How do you hold on to a protein surface that mixes greasy side chains with charges of both signs? A binder has to cover the nonpolar parts while leaving the charged groups with either water or a partner. That is the problem at this site on a gamma-glutamylcyclotransferase family protein. The structures and binding changes we will discuss all come from a computational model, and none is an experimental observation.

Here is the target: MTDRSLPFFVYGTLRPGQRNHAHFLGGHCARIQPAVLPGALLHEGPGYPYLVADPDPRRRVHGELVTVRPGEFAQVLAALDLLEECRPDGSGLYVRRPLPVTVTTADSSTDTGATGTPGPGPTEQVTAWVYLAGPDEAARLRANPAPIASGSWPDPR

And here is the starting design, a 94-residue minibinder: NDEDERLLQVLITRAERLILRILFKGRWDEDDDEKAEELLREFEEFYAEEKERPEEEGEESQEELIREILKAMRAFKKALKWLKKKLKKKSEEN

The predicted pose of the binder on its target:
Amino acid sequence: MTDRSLPFFVYGTLRPGQRNHAHFLGGHCARIQPAVLPGALLHEGPGYPYLVADPDPRRRVHGELVTVRPGEFAQVLAALDLLEECRPDGSGLYVRRPLPVTVTTADSSTDTGATGTPGPGPTEQVTAWVYLAGPDEAARLRANPAPIASGSWPDPR
Amino acid sequence: NDEDERLLQVLITRAERLILRILFKGRWDEDDDEKAEELLREFEEFYAEEKERPEEEGEESQEELIREILKAMRAFKKALKWLKKKLKKKSEEN
Repeated sequence: MTDRSLPFFVYGTLRPGQRNHAHFLGGHCARIQPAVLPGALLHEGPGYPYLVADPDPRRRVHGELVTVRPGEFAQVLAALDLLEECRPDGSGLYVRRPLPVTVTTADSSTDTGATGTPGPGPTEQVTAWVYLAGPDEAARLRANPAPIASGSWPDPR
Repeated sequence: NDEDERLLQVLITRAERLILRILFKGRWDEDDDEKAEELLREFEEFYAEEKERPEEEGEESQEELIREILKAMRAFKKALKWLKKKLKKKSEEN
């Protein structure tokens, strides 16, 4: 009935400060941590990025690990799957996969004042839900790539 | 309510993505027709469901949501028409 309750790795329009964050994640997050996804390549799309798996583990995508507030996971998951046009058979615009993501120490959260709650530490791998380009878009991107070399969207240059 | 506003944003976002993908591709495929019609049906169903919902609580926000759904649906239809004309004109130039 329900998928596992995991954090989400966000790298595009769902990132804090990007256009879909407030509507879909605003007020629903218990924690947001800087993170990287290895073995993936970020491509420029028409106003939003695509993420594609890549066999080179040195290719990395930068984003945030978002932990949803207790009791709100099913609601958030359903809304994000609708937004990303996911289908159970994997034929949608995006597909959702559980992937290992590494929490980084580059953020300013080293002394946030939160006490007692053990979250993932620096360099810890965490399994997260990740939305990747669906099969049609992945094939188009392999044939006509638009890589974002920085691995960050929006591209800082 | 918040769920309805999120659903409207979902439909608007999916409409924008479809238009942008077709424009980026530079061509209109039969799959695009199916996707556009499916999305229009989802707008129409959302509109119909909101219009049938009782106004027992004096909700001005329900009327505002209905207006926003109609506005988004009309804008999407206009964008689809514009895009079909643009791609036909581009094809004739080549």

The binder lays its first helix across the site. Its Q9, V10 and T13 meet a patch formed by the target's H23, F24, L82 and L83. Farther along, its R14, R17, L20 and R21 reach the target's P46, Y48, E84, E85 and L93. Each variant edits the best design so far, which we will call the incumbent, and is compared with it.

## Variant 1: R6W and R17I

We begin with R6W and R17I in the first helix, and the variant ranks about level with the starting design. Where arginine only grazed the target, W6 hydrogen-bonds to the backbone of its H23 and rests against its H28, Q75, V76 and A79. But I17 keeps only the target's Y48, giving up L93, a salt bridge to E84 and a hydrogen bond to the L83 backbone. A gain and a loss may be cancelling. Neither edit is kept.

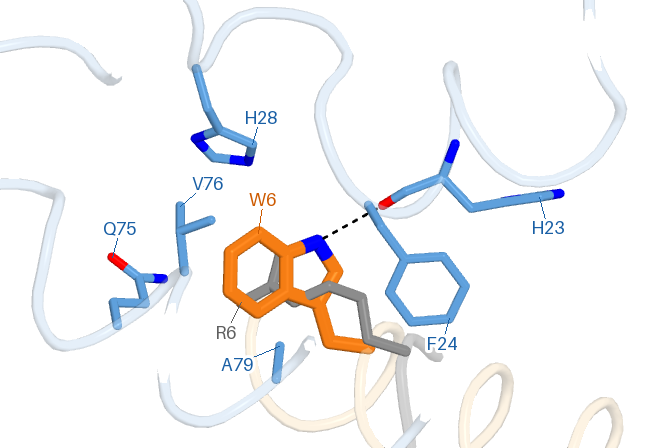
R6W, with the old side chain in gray, the new one in orange, and target residues including H23, H28 and Q75 in blue. Here and below, any dashes link polar atoms that lie close in one sampled model; the text counts only contacts that most of the models share.

## Variant 2: T13I and L20K

Next come T13I and L20K, which together are predicted to improve binding greatly. Threonine touched the target's L83, and isoleucine reaches its F24 as well, plausibly a better match for a nonpolar patch. K20 still lies against the target's P46, though its charge sits near the target's R19, which now forms a salt bridge with binder E16. We cannot divide the credit, and both edits enter the new incumbent.

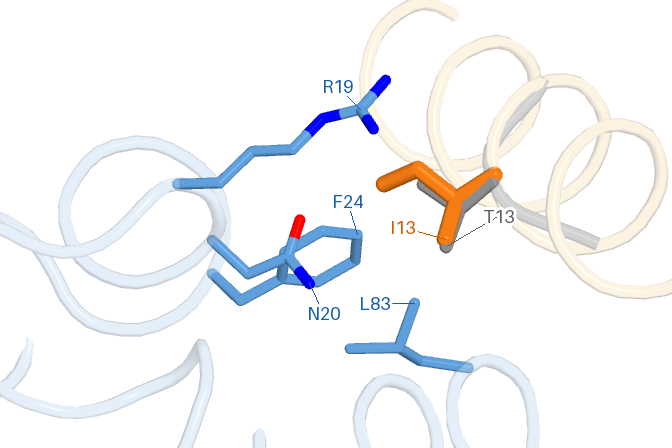
T13I among the target's R19, N20, F24 and L83.

## Variant 3: Q9E and K35R

With Q9E in the first helix and K35R in the second, the design ranks worse. Glutamine lay against the target's H23 and F24, whereas glutamate hardly reaches H23. R35, where lysine made no lasting contact, pairs with the target's E85 but also approaches its positive R87. Lost packing or charge repulsion could be responsible. The incumbent stays.

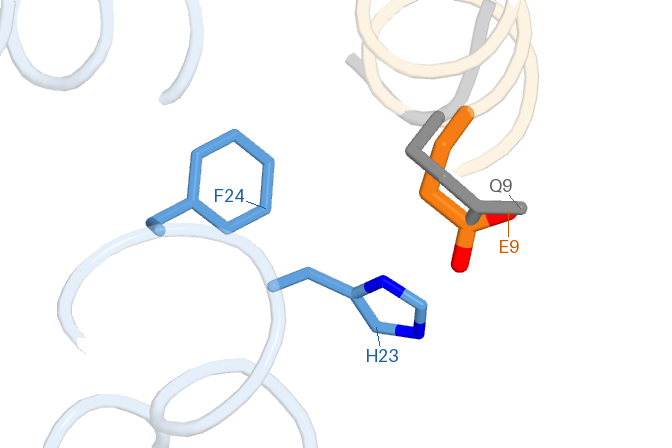
Q9E beside the target's H23 and F24.

## Variant 4: E16W

E16W, on its own, is expected to reduce affinity sharply. The edit removes the binder's salt bridge to the target's R19, and the model can no longer place the binder with confidence. Losing the charge, adding a bulky ring, or both could explain this. We keep the glutamate.

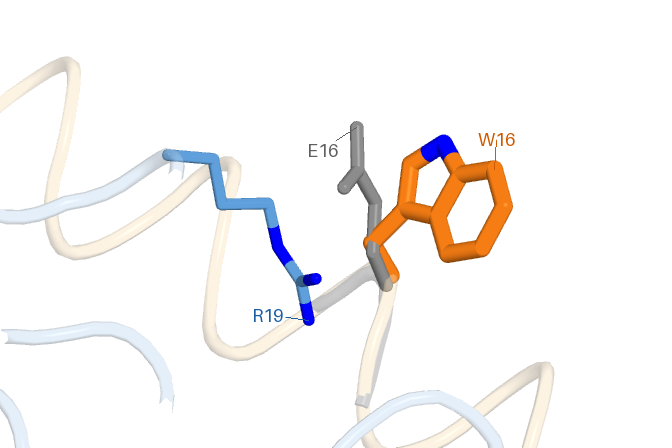
E16W near the target's R19.

## Variant 5: R6M

Now take R6M, which outperforms the incumbent in silico. In the incumbent, arginine lies against the target's H23 and F24. Methionine keeps F24 and reaches the target's A79, while binder R21 picks up the target's Y48. A flexible, uncharged side chain probably suits this edge of the nonpolar patch. M6 is carried forward.

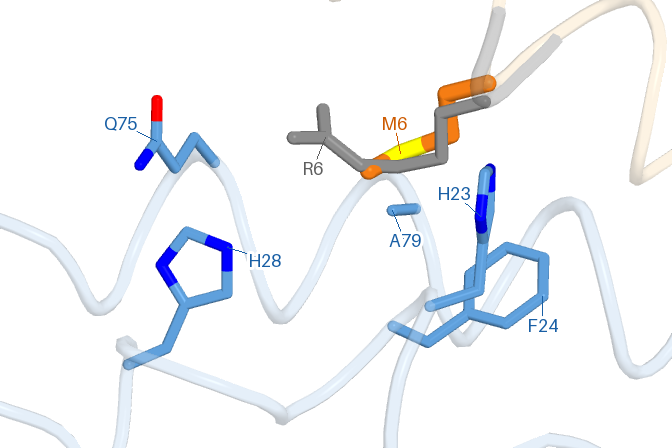
R6M with the target's H23, F24, H28, Q75 and A79.

## Variant 6: R14L and E16L

Two leucines, R14L and E16L, are predicted to impair binding severely. Binder R14 had rested against the target's E85, and E16 had paired with its R19. Leucine can complement neither charge, and no reliable binding pose emerges. This fits the result for E16W, though position 14 may contribute too. Both edits are dropped.

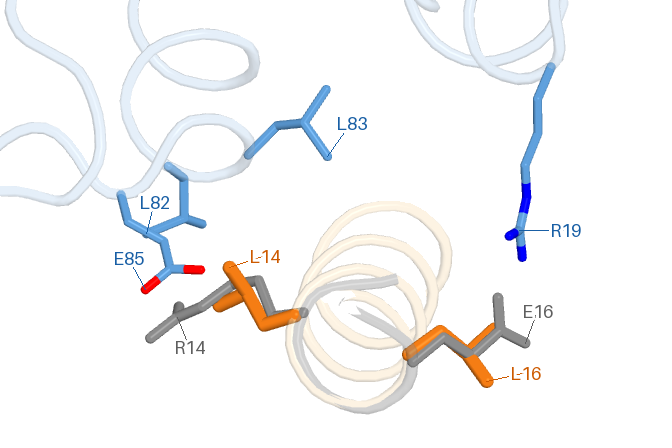
R14L and E16L, laid onto the earlier design's pose, with the target's R19, L82, L83 and E85.

## Variant 7: K20R

What about K20R? It leaves the ranking essentially unchanged. Arginine lies against the target's P46 just as lysine did, and the close approach to the target's R19 disappears. That suggests the neighboring positive charges cost little, and that either long side chain can cover the proline. The incumbent keeps K20.

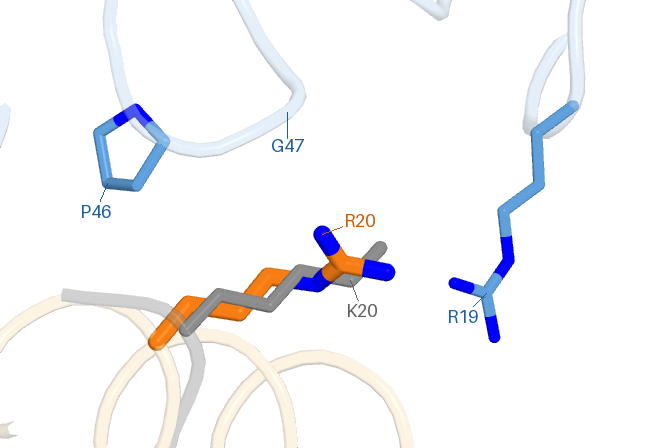
K20R near the target's R19, P46 and G47.

## Variant 8: Q9Y and V10M

The pair Q9Y and V10M underperforms by a wide margin in silico. Locally it looks attractive: Y9 keeps the target's H23, adds its F24 and hydrogen-bonds to its N20. M10 keeps the target's F24 and L82 but trades L83 for A79. Elsewhere, however, binder M6 loses the target's A79, I13 its F24, and R21 its Y48. The larger side chains may be disturbing the fit along the helix. Neither is kept.

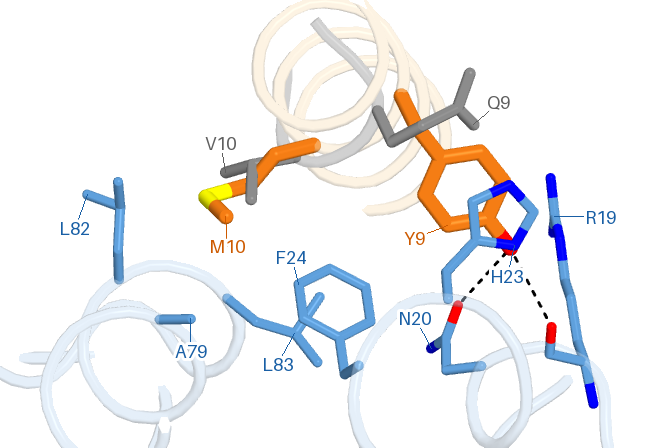
Q9Y and V10M among target residues including N20, H23, F24, L82 and L83.

## Variant 9: R14K and R21N

Combining R14K with R21N ranks far worse. K14 preserves the contact with the target's E85. N21, though, only brushes the region where arginine lay against the target's Y48 and L93. Asparagine seems too short to span that gap, although we cannot rule out a cost from the lysine. Both arginines remain.

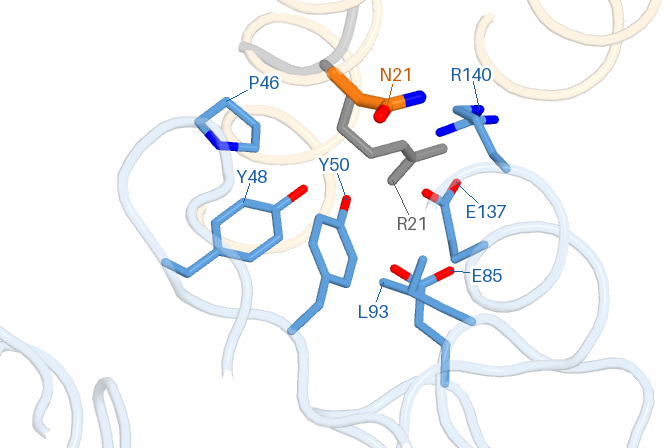
R21N with target residues including P46, Y48, Y50 and L93.

## Variant 10: V10N and R21L

V10N with R21L is expected to hurt binding badly. Valine nestled among the target's F24, L82 and L83, while asparagine makes no lasting contact. L21 keeps the target's L93 but loses its Y48, and the binder adopts a different pose. A polar amide is probably a poor substitute in that nonpolar patch, but either edit could drive the shift. We discard both.

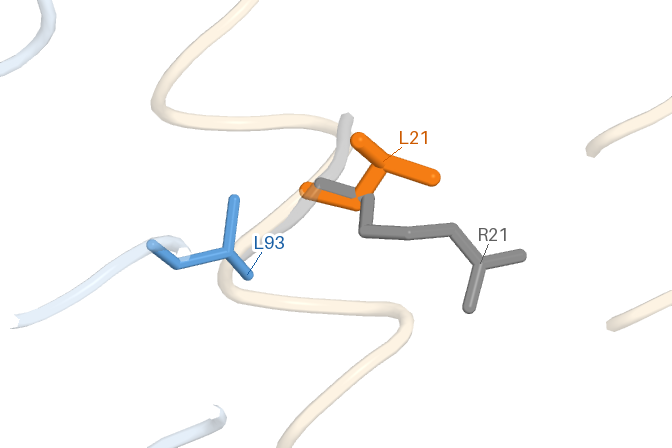
R21L and the target's L93, with the old binder laid onto the new pose.

## Variant 11: R21Q and F24V

Here the edits are R21Q and, at the binder's own position 24, F24V, and they are predicted to impair binding. Q21 only skims the target's Y48 and L93, and V24 scarcely reaches the target's P46, which phenylalanine had covered. Binder I13 also loses the target's F24. Shortening both side chains appears to loosen this end of the helix, so the incumbent stands.

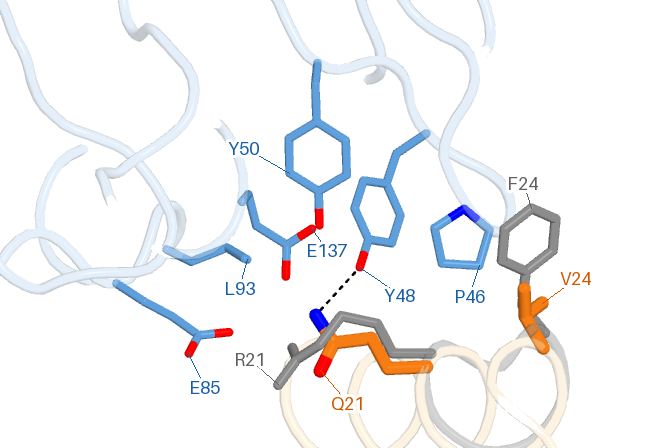
R21Q and F24V with target residues including P46, Y48, Y50 and L93.

## Variant 12: M6T and E16Y

The variant carrying M6T and E16Y ranks worse. T6 gains a hydrogen bond to the target's H23 but gives up methionine's contacts with its F24 and A79. Y16 makes only glancing contact with the target's R19, so that salt bridge is gone. Binder R21 leaves the target's Y48 and pairs with its E85. The new polar interactions apparently fail to repay the losses, and neither edit survives.

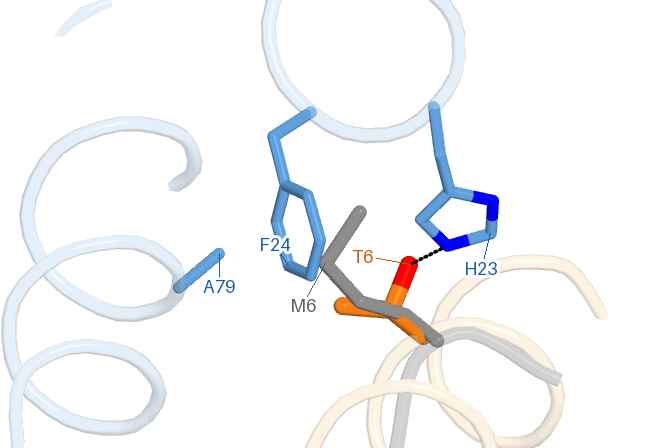
M6T beside the target's H23, F24 and A79.

## Variant 13: Q9R and F24H

Q9R and F24H together are expected to enhance affinity. In the incumbent, glutamine touches just the target's H23. Arginine hydrogen-bonds to that histidine and lies against both it and the target's F24, using its polar tip and its long carbon chain. Binder H24 keeps a ring against the target's P46, while M6 slips off the target's A79. R9 offers the more visible explanation, but it is not tested alone. Both edits join the incumbent.

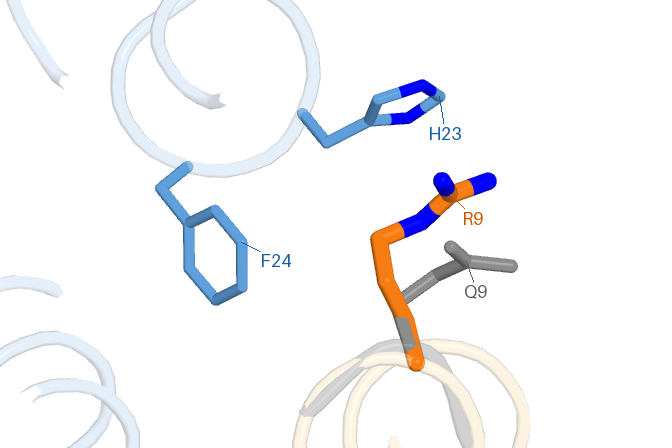
Q9R beside the target's H23 and F24.

## Variant 14: K35R and E38R

In the second helix, K35R and E38R underperform in silico. Binder E38 had formed a salt bridge with the target's R87, and R38 puts a positive charge there instead, a likely penalty. K35 had been near the target's R140, while R35 has no persistent partner. Binder R21 also loses the target's L93 and approaches its R140. We retain K35 and E38.

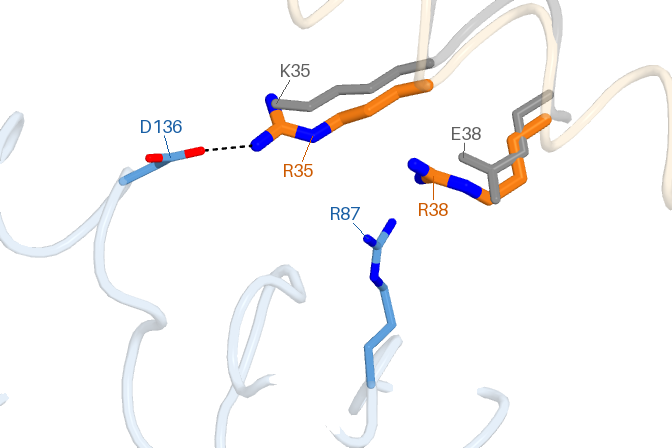
K35R and E38R with the target's R87 and D136.

## Variant 15: R9L and V10F

Making R9L and V10F is predicted to weaken binding drastically. The model finds no dependable pose, so we can only reason from the old contacts. Leucine cannot make arginine's hydrogen bond to the target's H23, and phenylalanine may be too large for valine's place among the target's F24, L82 and L83. The incumbent is unchanged.

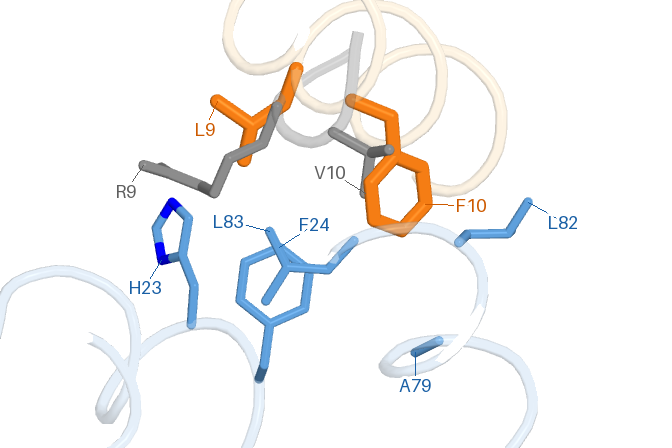
R9L and V10F with the target's H23, F24, A79, L82 and L83.

## Variant 16: A79S and L80I

A79S and L80I, in the binder's third helix, have little predicted effect. Neither position engages the target before or after, which is probably why, although binder M6 does regain contact with the target's A79. These edits are not carried forward.

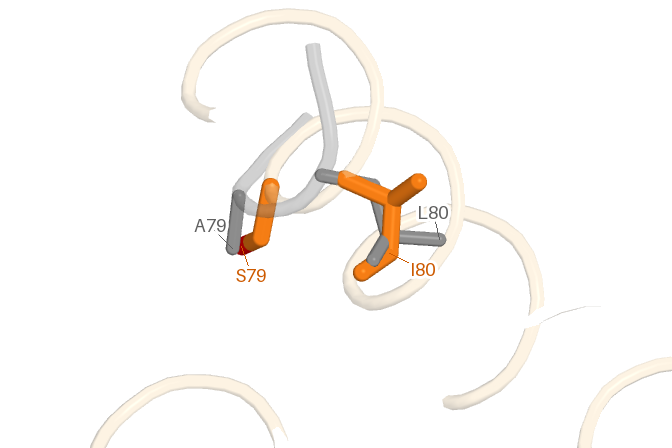
A79S and L80I, with no target residue close enough to be drawn.

## Variant 17: V10I and L11Y

Back in the first helix, V10I with L11Y ranks better. I10 touches the same target residues as valine, F24, L82 and L83, and its extra carbon may fill the space more snugly while preserving the branched shape. Y11 just grazes the target's L82, where leucine had no regular contact. The contacts change too little to settle which edit matters. Both go into the incumbent.

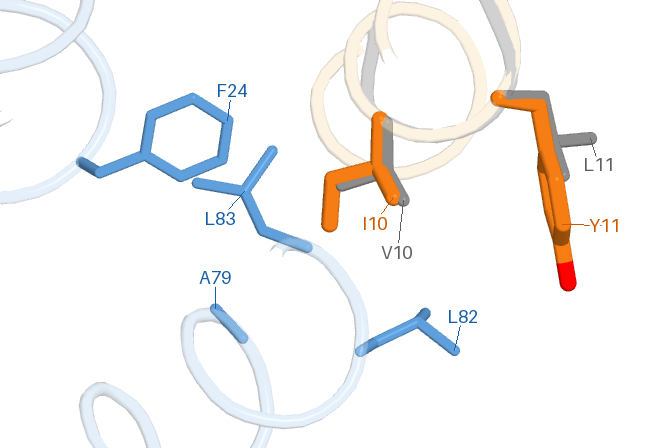
V10I and L11Y with the target's F24, A79, L82 and L83.

## Variant 18: E3L and K25Y

E3L and K25Y, toward opposite ends of the first helix, are expected to reduce affinity. Position 3 stays clear of the target either way. Y25 reaches the target's R140, which lysine did not engage, but binder R21 loses the target's Y48. That trade may be unfavorable, though the contacts leave the cause uncertain. Neither edit is kept.

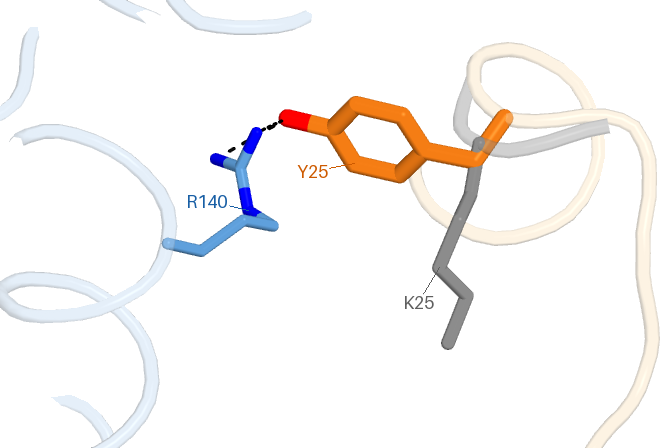
K25Y beside the target's R140.

## The design and its target

The best design overall is variant 17, carrying R6M, Q9R, V10I, L11Y, T13I, L20K and F24H. It ranks far better than the start, and its interface is modelled with confidence.

Its sequence is: NDEDEMLLRIYIIRAERLIKRILHKGRWDEDDDEKAEELLREFEEFYAEEKERPEEEGEESQEELIREILKAMRAFKKALKWLKKKLKKKSEEN

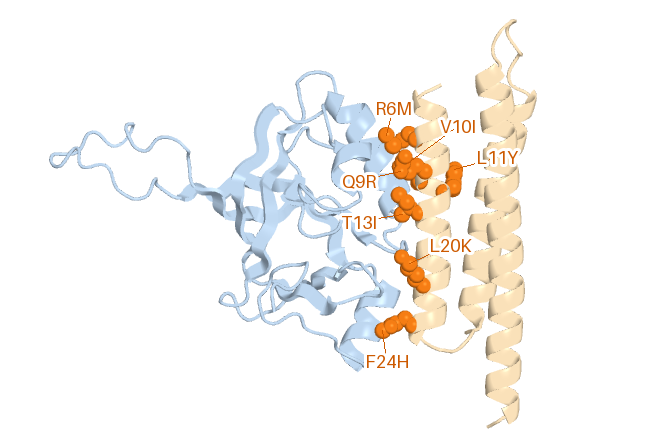
The whole final complex, with the target in pale blue, the binder in pale orange, and side chains that differ from the start as orange spheres.

So what does this target want? The predictions favor moderately sized nonpolar side chains on its F24, L82 and L83 patch: methionine at binder position 6 and isoleucine at 10 and 13. Beside them, they favor arginine at 9, which both covers and hydrogen-bonds to the target's H23.

Farther along, they favor long, charged side chains. Binder R14 lies against the target's E85. R17 and R21 cover its Y48 and L93, with R17 bonding to its L83 backbone, E84 and E85, and R21 pairing with its E137. The target's P46 accepts lysine or arginine at binder position 20 and a ring at 24. Glutamate is favored at 38, opposite the target's R87, and at 16, although the bridge from there to the target's R19 is not a steady feature of the final model.

The predictions argue against large hydrophobic replacements at 16, shorter side chains at 21, a positive charge at 38, and a polar or much larger residue at 10. Most of these lessons rest on paired edits, so hold them loosely. And when a new side chain gains a contact, check what the rest of the helix gives up.